A tryptophan sits on a helix of the target, with a serine, an arginine and tyrosines close by in the sequence. The target is a nuclear transport factor 2 family protein from Kangiella, possibly just one domain of it, and the binder is a 64-residue minibinder. Every structure and outcome here comes from computation, and none has been confirmed by experiment.

Target sequence: MSKTELSELKLNQLTPEQRLKITQDIVDDLVRALNVGNYSLVWRYFSDEFTKTMGAAEFSSLHQKVTNQYQKLRVQEQTSSRLKDGNLFEQWLISTDSSQTLSLSLELTAVKEFLVIENLSLDKA

Starting binder: NPPPPMDEAELKAMVESMTDEELDEFFLAVFENGEELPQYASNRDVLLFYARYESLRRAERRRQ

This is the structural model for those sequences.
């Protein structure tokens, strides 16, 4: 948003390209944080409710699991983006150093002018 | 003395004055210890919201 006035983000008013630009940044930061185990890089993207289940200790555990099983993750591309009732459901293709490919599933919602993660999962593609 | 209640404008100004490092330490302290202290337990969600909101604002400005 290039305007100086703050307004609530309305997902149905964004073009698909505007949504992708925002969610690409979130996914890039999330994957970077998962690779290095740095909660400081991502807590800003988690909703209040999701933070209750994905705090610093839980994220550290996820990082350790990712490192042990897959070594390094790399964002490849968004495979789906679906808007329903003000919630954005996305899937992203993630490549790994262990030759497996993963699907990152995100549920996002708007809080003021930002998108935040309500839920995430990382599964074999 | 219990700390005085903080309104939202004062909280916003406080988090805006923090460095990135201070903001991260503030978020974690409220998240880890907020429920143990009565004044933080009643304000925990508001404190976390404003810390997160400011962190998001800073991240967007870095991306232009």
């Amino acid at each position: 948003m290039s305007k100086t006035e703050l307004s609530e983000l309305k997902l149905n008013q964004l073009t698909p390209e505007q949504r992708l630009k925002i969610t690409q940044d979130i996914v890039d930061d999330l994957v970077r944080a998962l690779n290095v185990g740095n909660y400081s890089l991502v807590w800003r993207y988690f909703s209040d409710e999701f933070t209750k289940t994905m705090g610093a200790a839980e994220f550290s555990s996820l990082h350790q699991k990712v490192t042990n099983q897959y070594q390094k993750l790399r964002v490849q591309e968004q495979t789906s983006s679906r808007l329903k009732d003000g919630n954005l459901f996305e899937q992203w293709l993630i490549s790994t150093d262990s030759s497996q490919t993963l699907s990152l599933s995100l549920e996002l919602t708007a809080v003021k002018e930002f998108l935040v993660i309500e839920n995430l999962s990382l599964d074999k593609a | 003395n219990p700390p005085p209640p903080m309104d939202e404008a004062e909280l916003k100004a406080m988090v805006e004055s923090m460095t990135d490092e201070e903001l991260d330490e503030f978020f974690l302290a409220v998240f880890e210890n907020g429920e143990e202290l009565p004044q933080y337990a009643s304000n925990r969600d508001v404190l976390l919201f404003y810390a997160r909101y400011e962190s998001l604002r800073r991240a967007e400005r870095r991306r232009q």

The starting design has no reliable placement on the target. Each step mutates the best design so far and is judged against it.

Q: R63K exchanges one positive side chain for another on the binder's third helix, where R63 has no dependable contacts. Is the variant predicted to outperform the starting design at binding?

A: No, it underperforms. The lysine variant cannot be placed reliably either, so contacts offer no explanation. R63 stays.

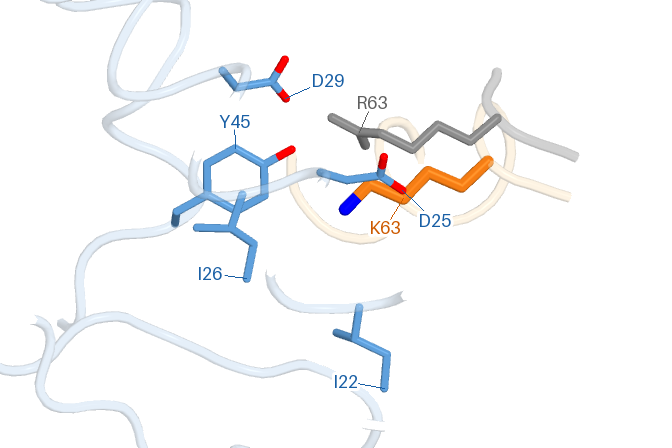
R63K near target D25, D29 and Y45, with the old side chain in gray, the new one in orange and target residues in blue. The close-ups each come from a single predicted structure, whose polar contacts are dashed; some don't hold up in repeat predictions, and the text doesn't count them.

Q: A59E puts an acid on the third helix in place of an alanine with no established partner. Should I expect it to leave binding intact, or change it?

A: Expect a change for the worse. The pose remains uncertain, so the loss cannot be traced to any target residue. A59 stays.

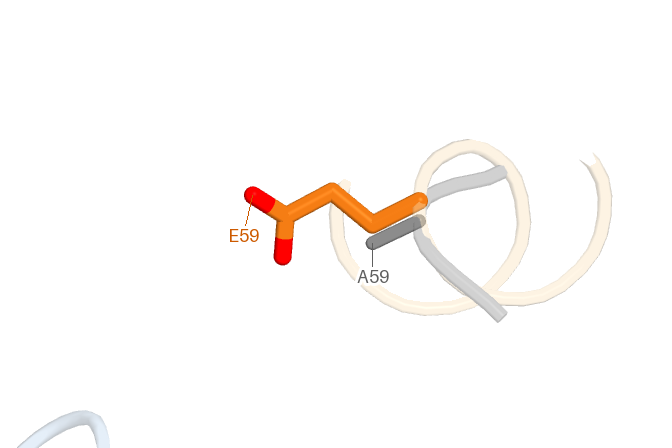
A59E, with no target residue close enough to be drawn.

Q: D24G removes a side chain from the binder's second helix, where no contact can yet be trusted. How does it change predicted binding?

A: It erodes binding, and the pose is still unsettled. Glycine tends to loosen helices, which may contribute. D24 stays.

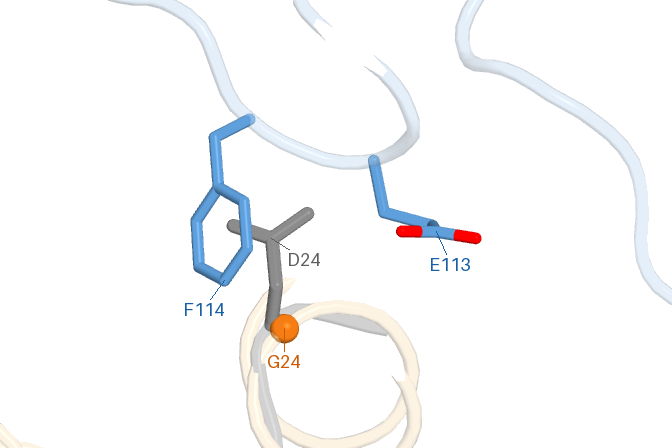
D24G with target E113 and F114.

Q: R52V replaces a third-helix arginine, so far without a reliable partner, with a small branched hydrophobe. Does the variant gain or lose predicted affinity?

A: It loses affinity. Valine gives up both charge and reach, but without a credible pose the cause is open. R52 stays.

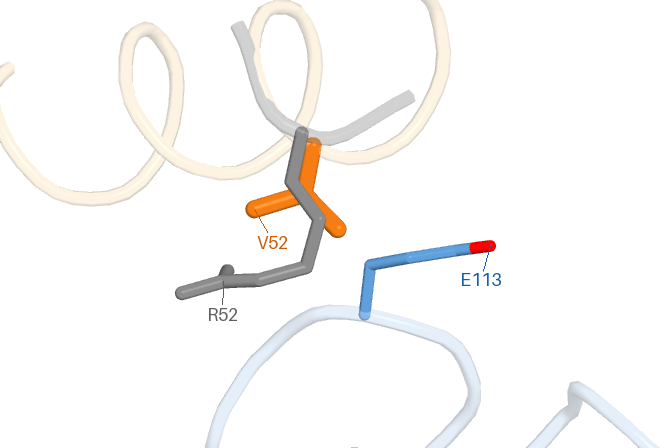
R52V with target E113.

Q: E60H swaps an acid for an aromatic ring late in the third helix, where E60 has no assignable contacts. Is it predicted to be favourable or unfavourable for binding?

A: Favourable. The binder now takes a credible pose, with H60 against F114 on a target strand. A ring probably suits this phenylalanine better than a carboxylate does. E60H is carried forward.

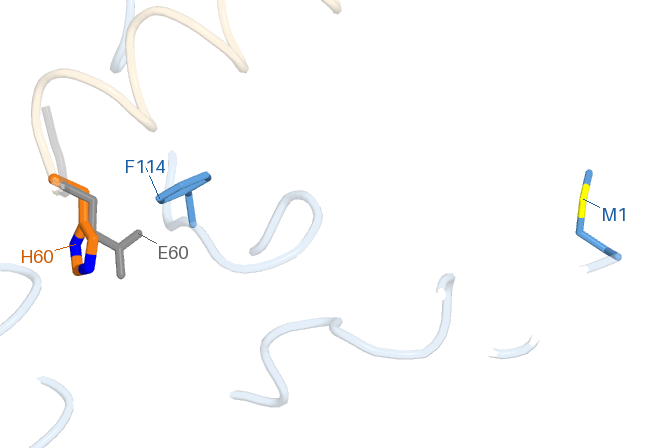
E60H with target M1 and F114.

Q: In this pose, binder D24 rests against target S40 and hydrogen-bonds to S40 and W43. Is D24L predicted to outperform the best design so far?

A: No, it underperforms by a wide margin, and the pose becomes unreliable. Leucine cannot accept hydrogen bonds from the serine hydroxyl or the tryptophan ring NH. Glycine cannot either, so this position seems to need a polar acceptor. D24 stays.

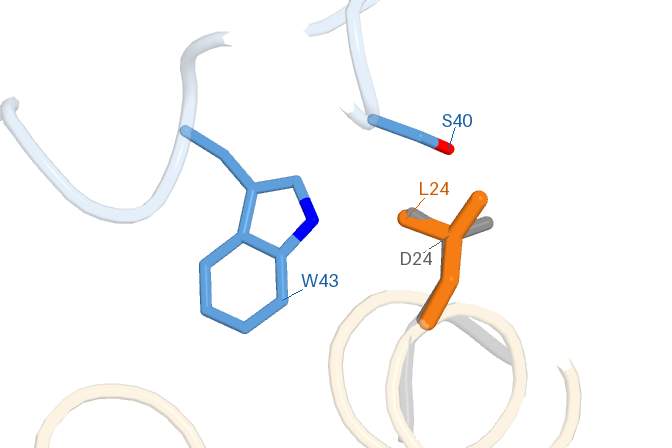
D24L with target S40 and W43.

Q: L28, a turn further along the second helix, lies against target Y39. Should I expect L28R to leave binding intact, or change it?

A: Expect a large change for the worse, with no dependable pose left. The tyrosine ring probably prefers a compact nonpolar partner to a long charged one. L28 stays.

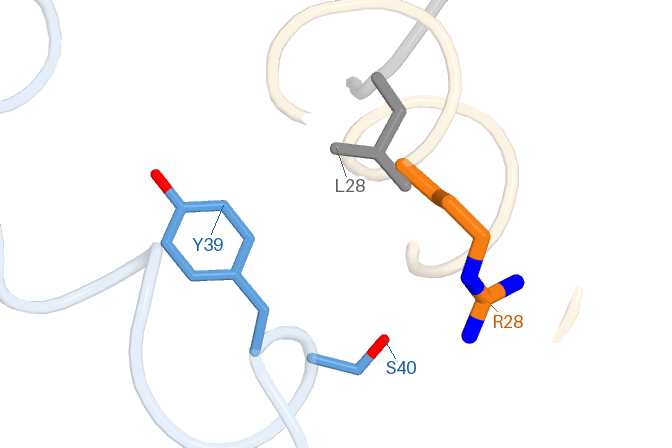
L28R with target Y39 and S40.

Q: Binder F27, on the same helix, leans on target W43. What does F27V do to modelled binding?

A: It erodes binding severely, and the placement becomes uncertain. Valine is also hydrophobic, but is likely too short to cover the tryptophan as a phenyl ring does. F27 stays.

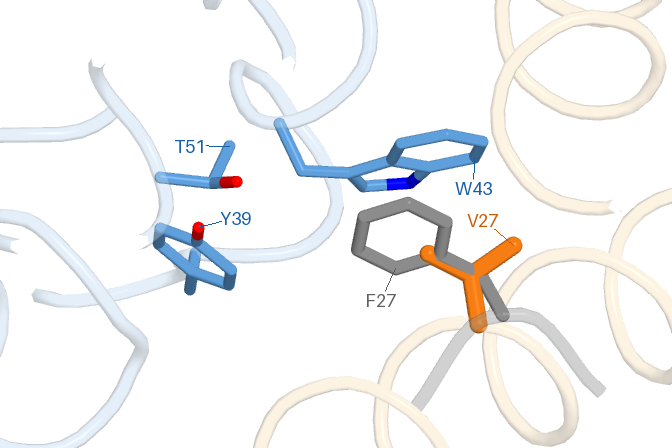
F27V with target Y39, W43 and T51.

Q: S55, on the binder's third helix, nestles against target W43 and R44 and hydrogen-bonds to R44. Does S55P gain or lose predicted affinity?

A: It loses a great deal, along with any clear pose. Proline has no hydroxyl to offer R44 and may also distort the helix. S55 stays.

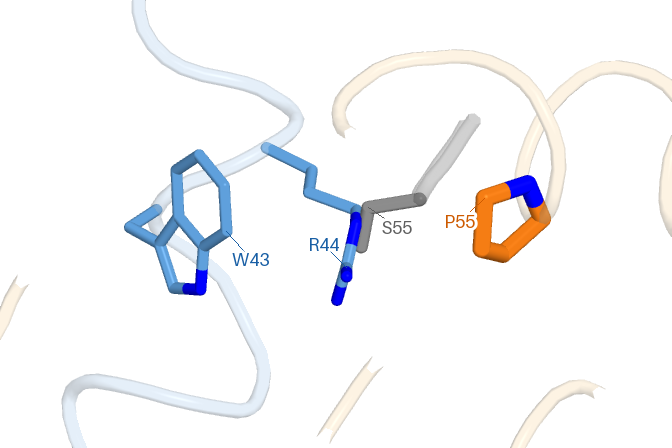
S55P with target W43 and R44.

Q: Binder R52 now touches target W43 and D48, forms a salt bridge with D48, and hydrogen-bonds to T51 and the backbone of F46. Is R52L favourable or unfavourable for predicted binding?

A: Strongly unfavourable, and the binder no longer settles in place. Leucine, like valine before it, can supply none of these polar interactions, which is the likely cost. R52 stays.

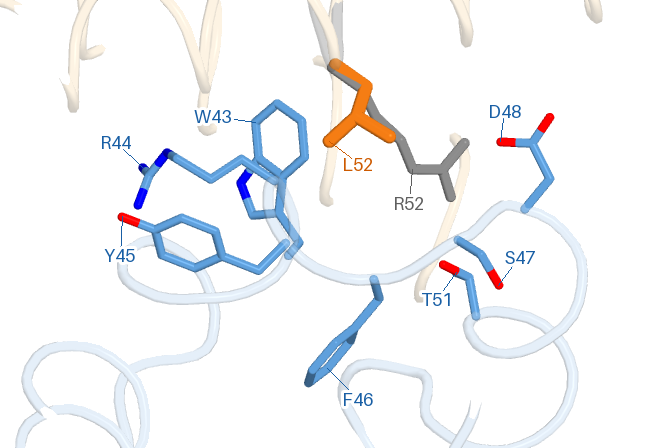
R52L with target W43, F46, D48 and T51.

Q: S55L puts a helix-friendly hydrophobe in place of the serine that touches target W43 and bonds to R44. Is it predicted to outperform the best design so far?

A: No, it falls far short and has no trustworthy pose. Since leucine fares as badly as proline, helix distortion cannot be the whole story. Both lack the hydroxyl and both are bulkier, suggesting a tight spot suited to a small polar residue. S55 stays.

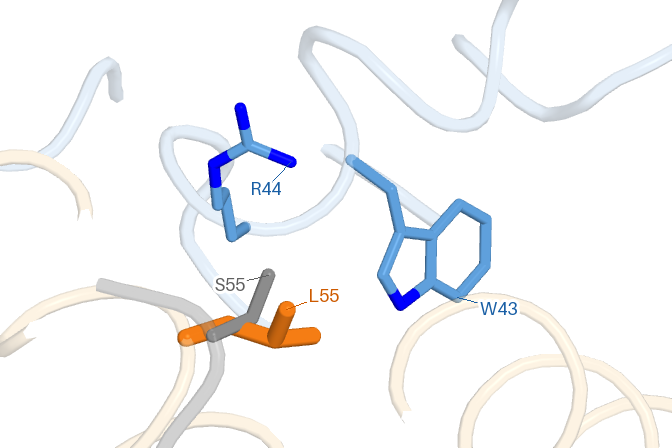
S55L with target W43 and R44.

Q: R57, on the binder's third helix, lies against target F114. Should I expect R57L to leave binding intact, or change it?

A: Expect a large change for the better. L57 keeps the contact with F114, and binder H60 now also reaches target L6. The arginine had no salt bridge or hydrogen bond to the target to lose, and leucine probably matches this nonpolar patch better. R57L joins E60H.

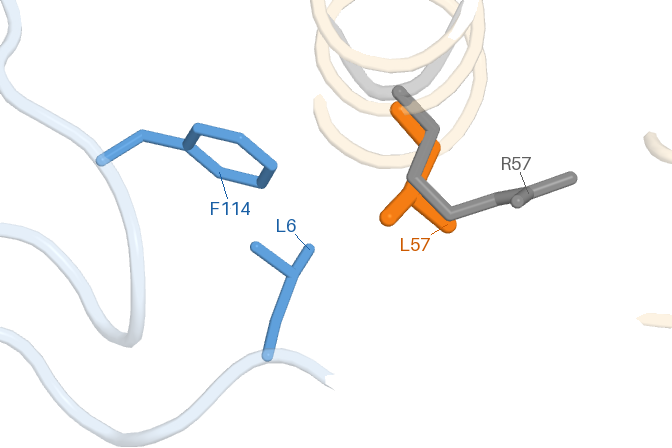
R57L with target L6 and F114.

Q: R52K keeps the positive charge of the binder arginine that touches target W43, pairs with D48, and bonds to T51 and the F46 backbone. How does it change predicted binding?

A: It erodes binding sharply, leaving the pose in doubt. Charge alone appears insufficient. Arginine's flat guanidinium group can donate hydrogen bonds in several directions over a wider span than lysine's amine, and valine and leucine have no such group at all. R52 stays.

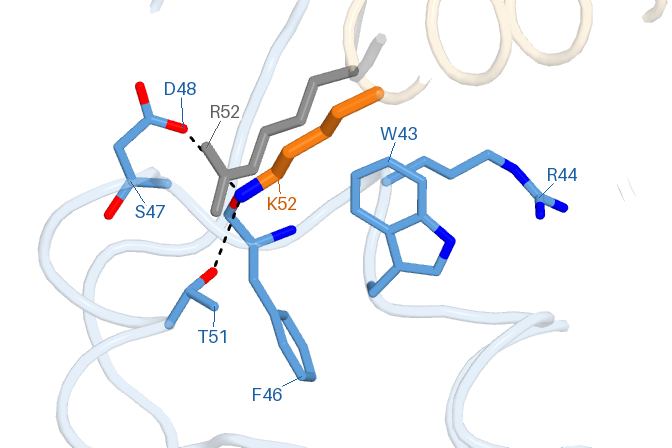
R52K with target W43, F46, D48 and T51.

Q: F31, on the binder's second helix, presses against target T51. Does the smaller, polar substitution F31N gain or lose predicted affinity?

A: It gains substantially. N31 only grazes target Y39, T51 and G55. Elsewhere, binder R52 comes to rest against target F46, while binder R63 loses a hydrogen bond to the backbone of target D25. These contacts do not clearly explain the gain, though removing a bulky ring may let the helices seat better. F31N is carried forward with E60H+R57L.

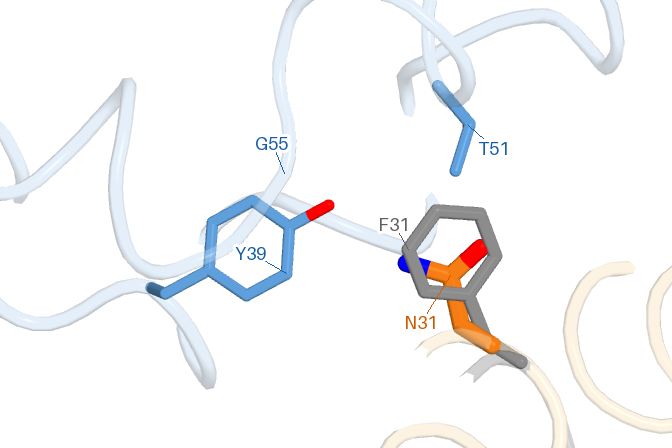
F31N with target Y39, T51 and G55.

Q: L23, also on the second helix, just brushes target W43. Is its isomer, in L23I, predicted to be favourable or unfavourable for binding?

A: Strongly unfavourable, even though I23 makes fuller contact with W43. The contacts do not account for this. Branching next to the backbone may strain the helix or disturb the binder's own core. L23 stays.

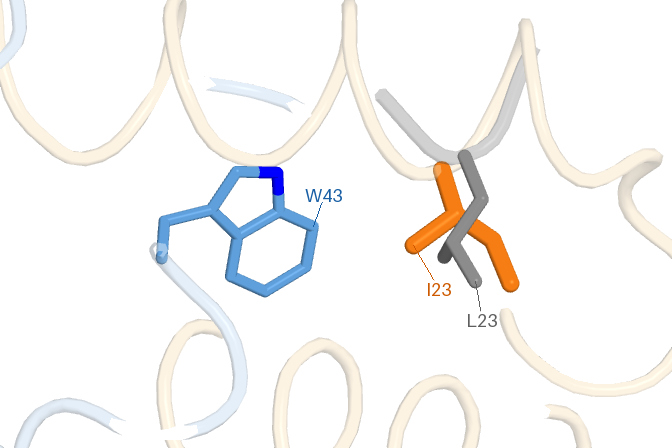
L23I with target W43.

Q: Binder A59 now makes glancing contact with target R44 and Y45. Is A59T predicted to outperform the best design so far?

A: No, they perform about alike. T59 adds a hydrogen bond to R44, but its benefit may be offset by the cost of shedding water or by threonine's poorer fit in a helix. A59 stays.

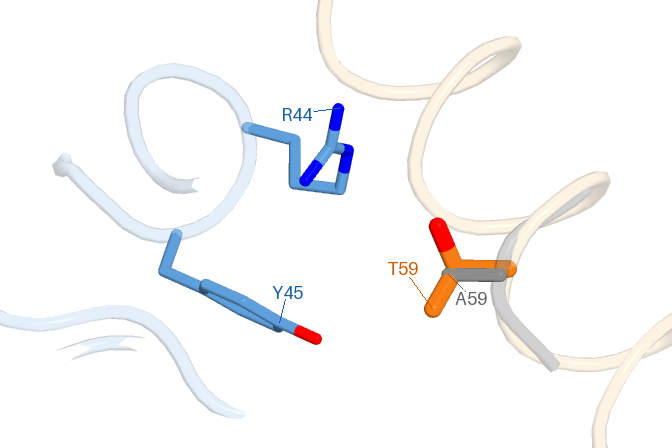
A59T with target R44 and Y45.

The best design overall is F31N+R57L+E60H. It is predicted to bind far better than the start, and its modelled interface is well defined.

Final binder: NPPPPMDEAELKAMVESMTDEELDEFFLAVNENGEELPQYASNRDVLLFYARYESLLRAHRRRQ

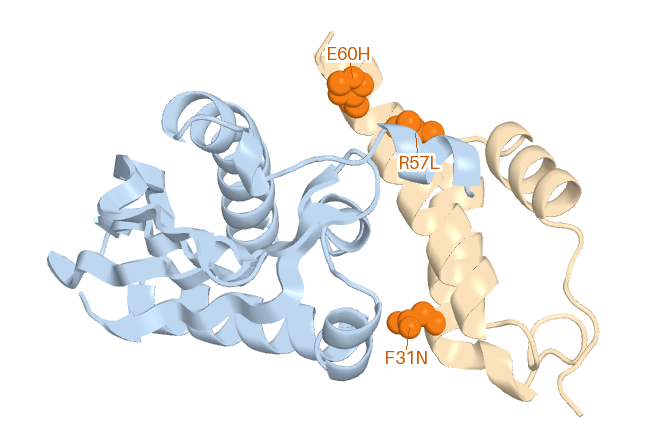
The final complex, with the target in pale blue, the binder in pale orange and side chains that differ from the start as orange spheres.

Around target W43, the predictions favor a close fit from the binder's second and third helices. The second supplies an acceptor, D24, for S40 and W43, an aromatic ring, F27, against W43 and T51, and a hydrophobe, L28, against Y39. The third supplies a small hydroxyl side chain, S55, beside W43 and R44, and specifically an arginine, R52, for D48, T51 and the F46 backbone.

At target F114, the predictions favor nonpolar or ring-shaped partners over charged ones, as with binder L57 and H60. Binder Y53 and L56 also cover F114, Y53 hydrogen-bonds to target E113, and binder F49 meets target K112, though none of the three was varied. Binder R63 forms salt bridges with target D25 and D29 and a hydrogen bond to Y45. Binder R62 sits near the like charge of target R44, a possible liability that remains untested.

The predictions argue against replacing binder D24, R52 or S55 with nonpolar residues, shrinking F27, or putting arginine at 28. They prefer asparagine to phenylalanine at 31, and they caution against even the conservative swaps R52K and L23I. An added contact, as at binder positions 23 and 59, does not by itself improve predicted binding.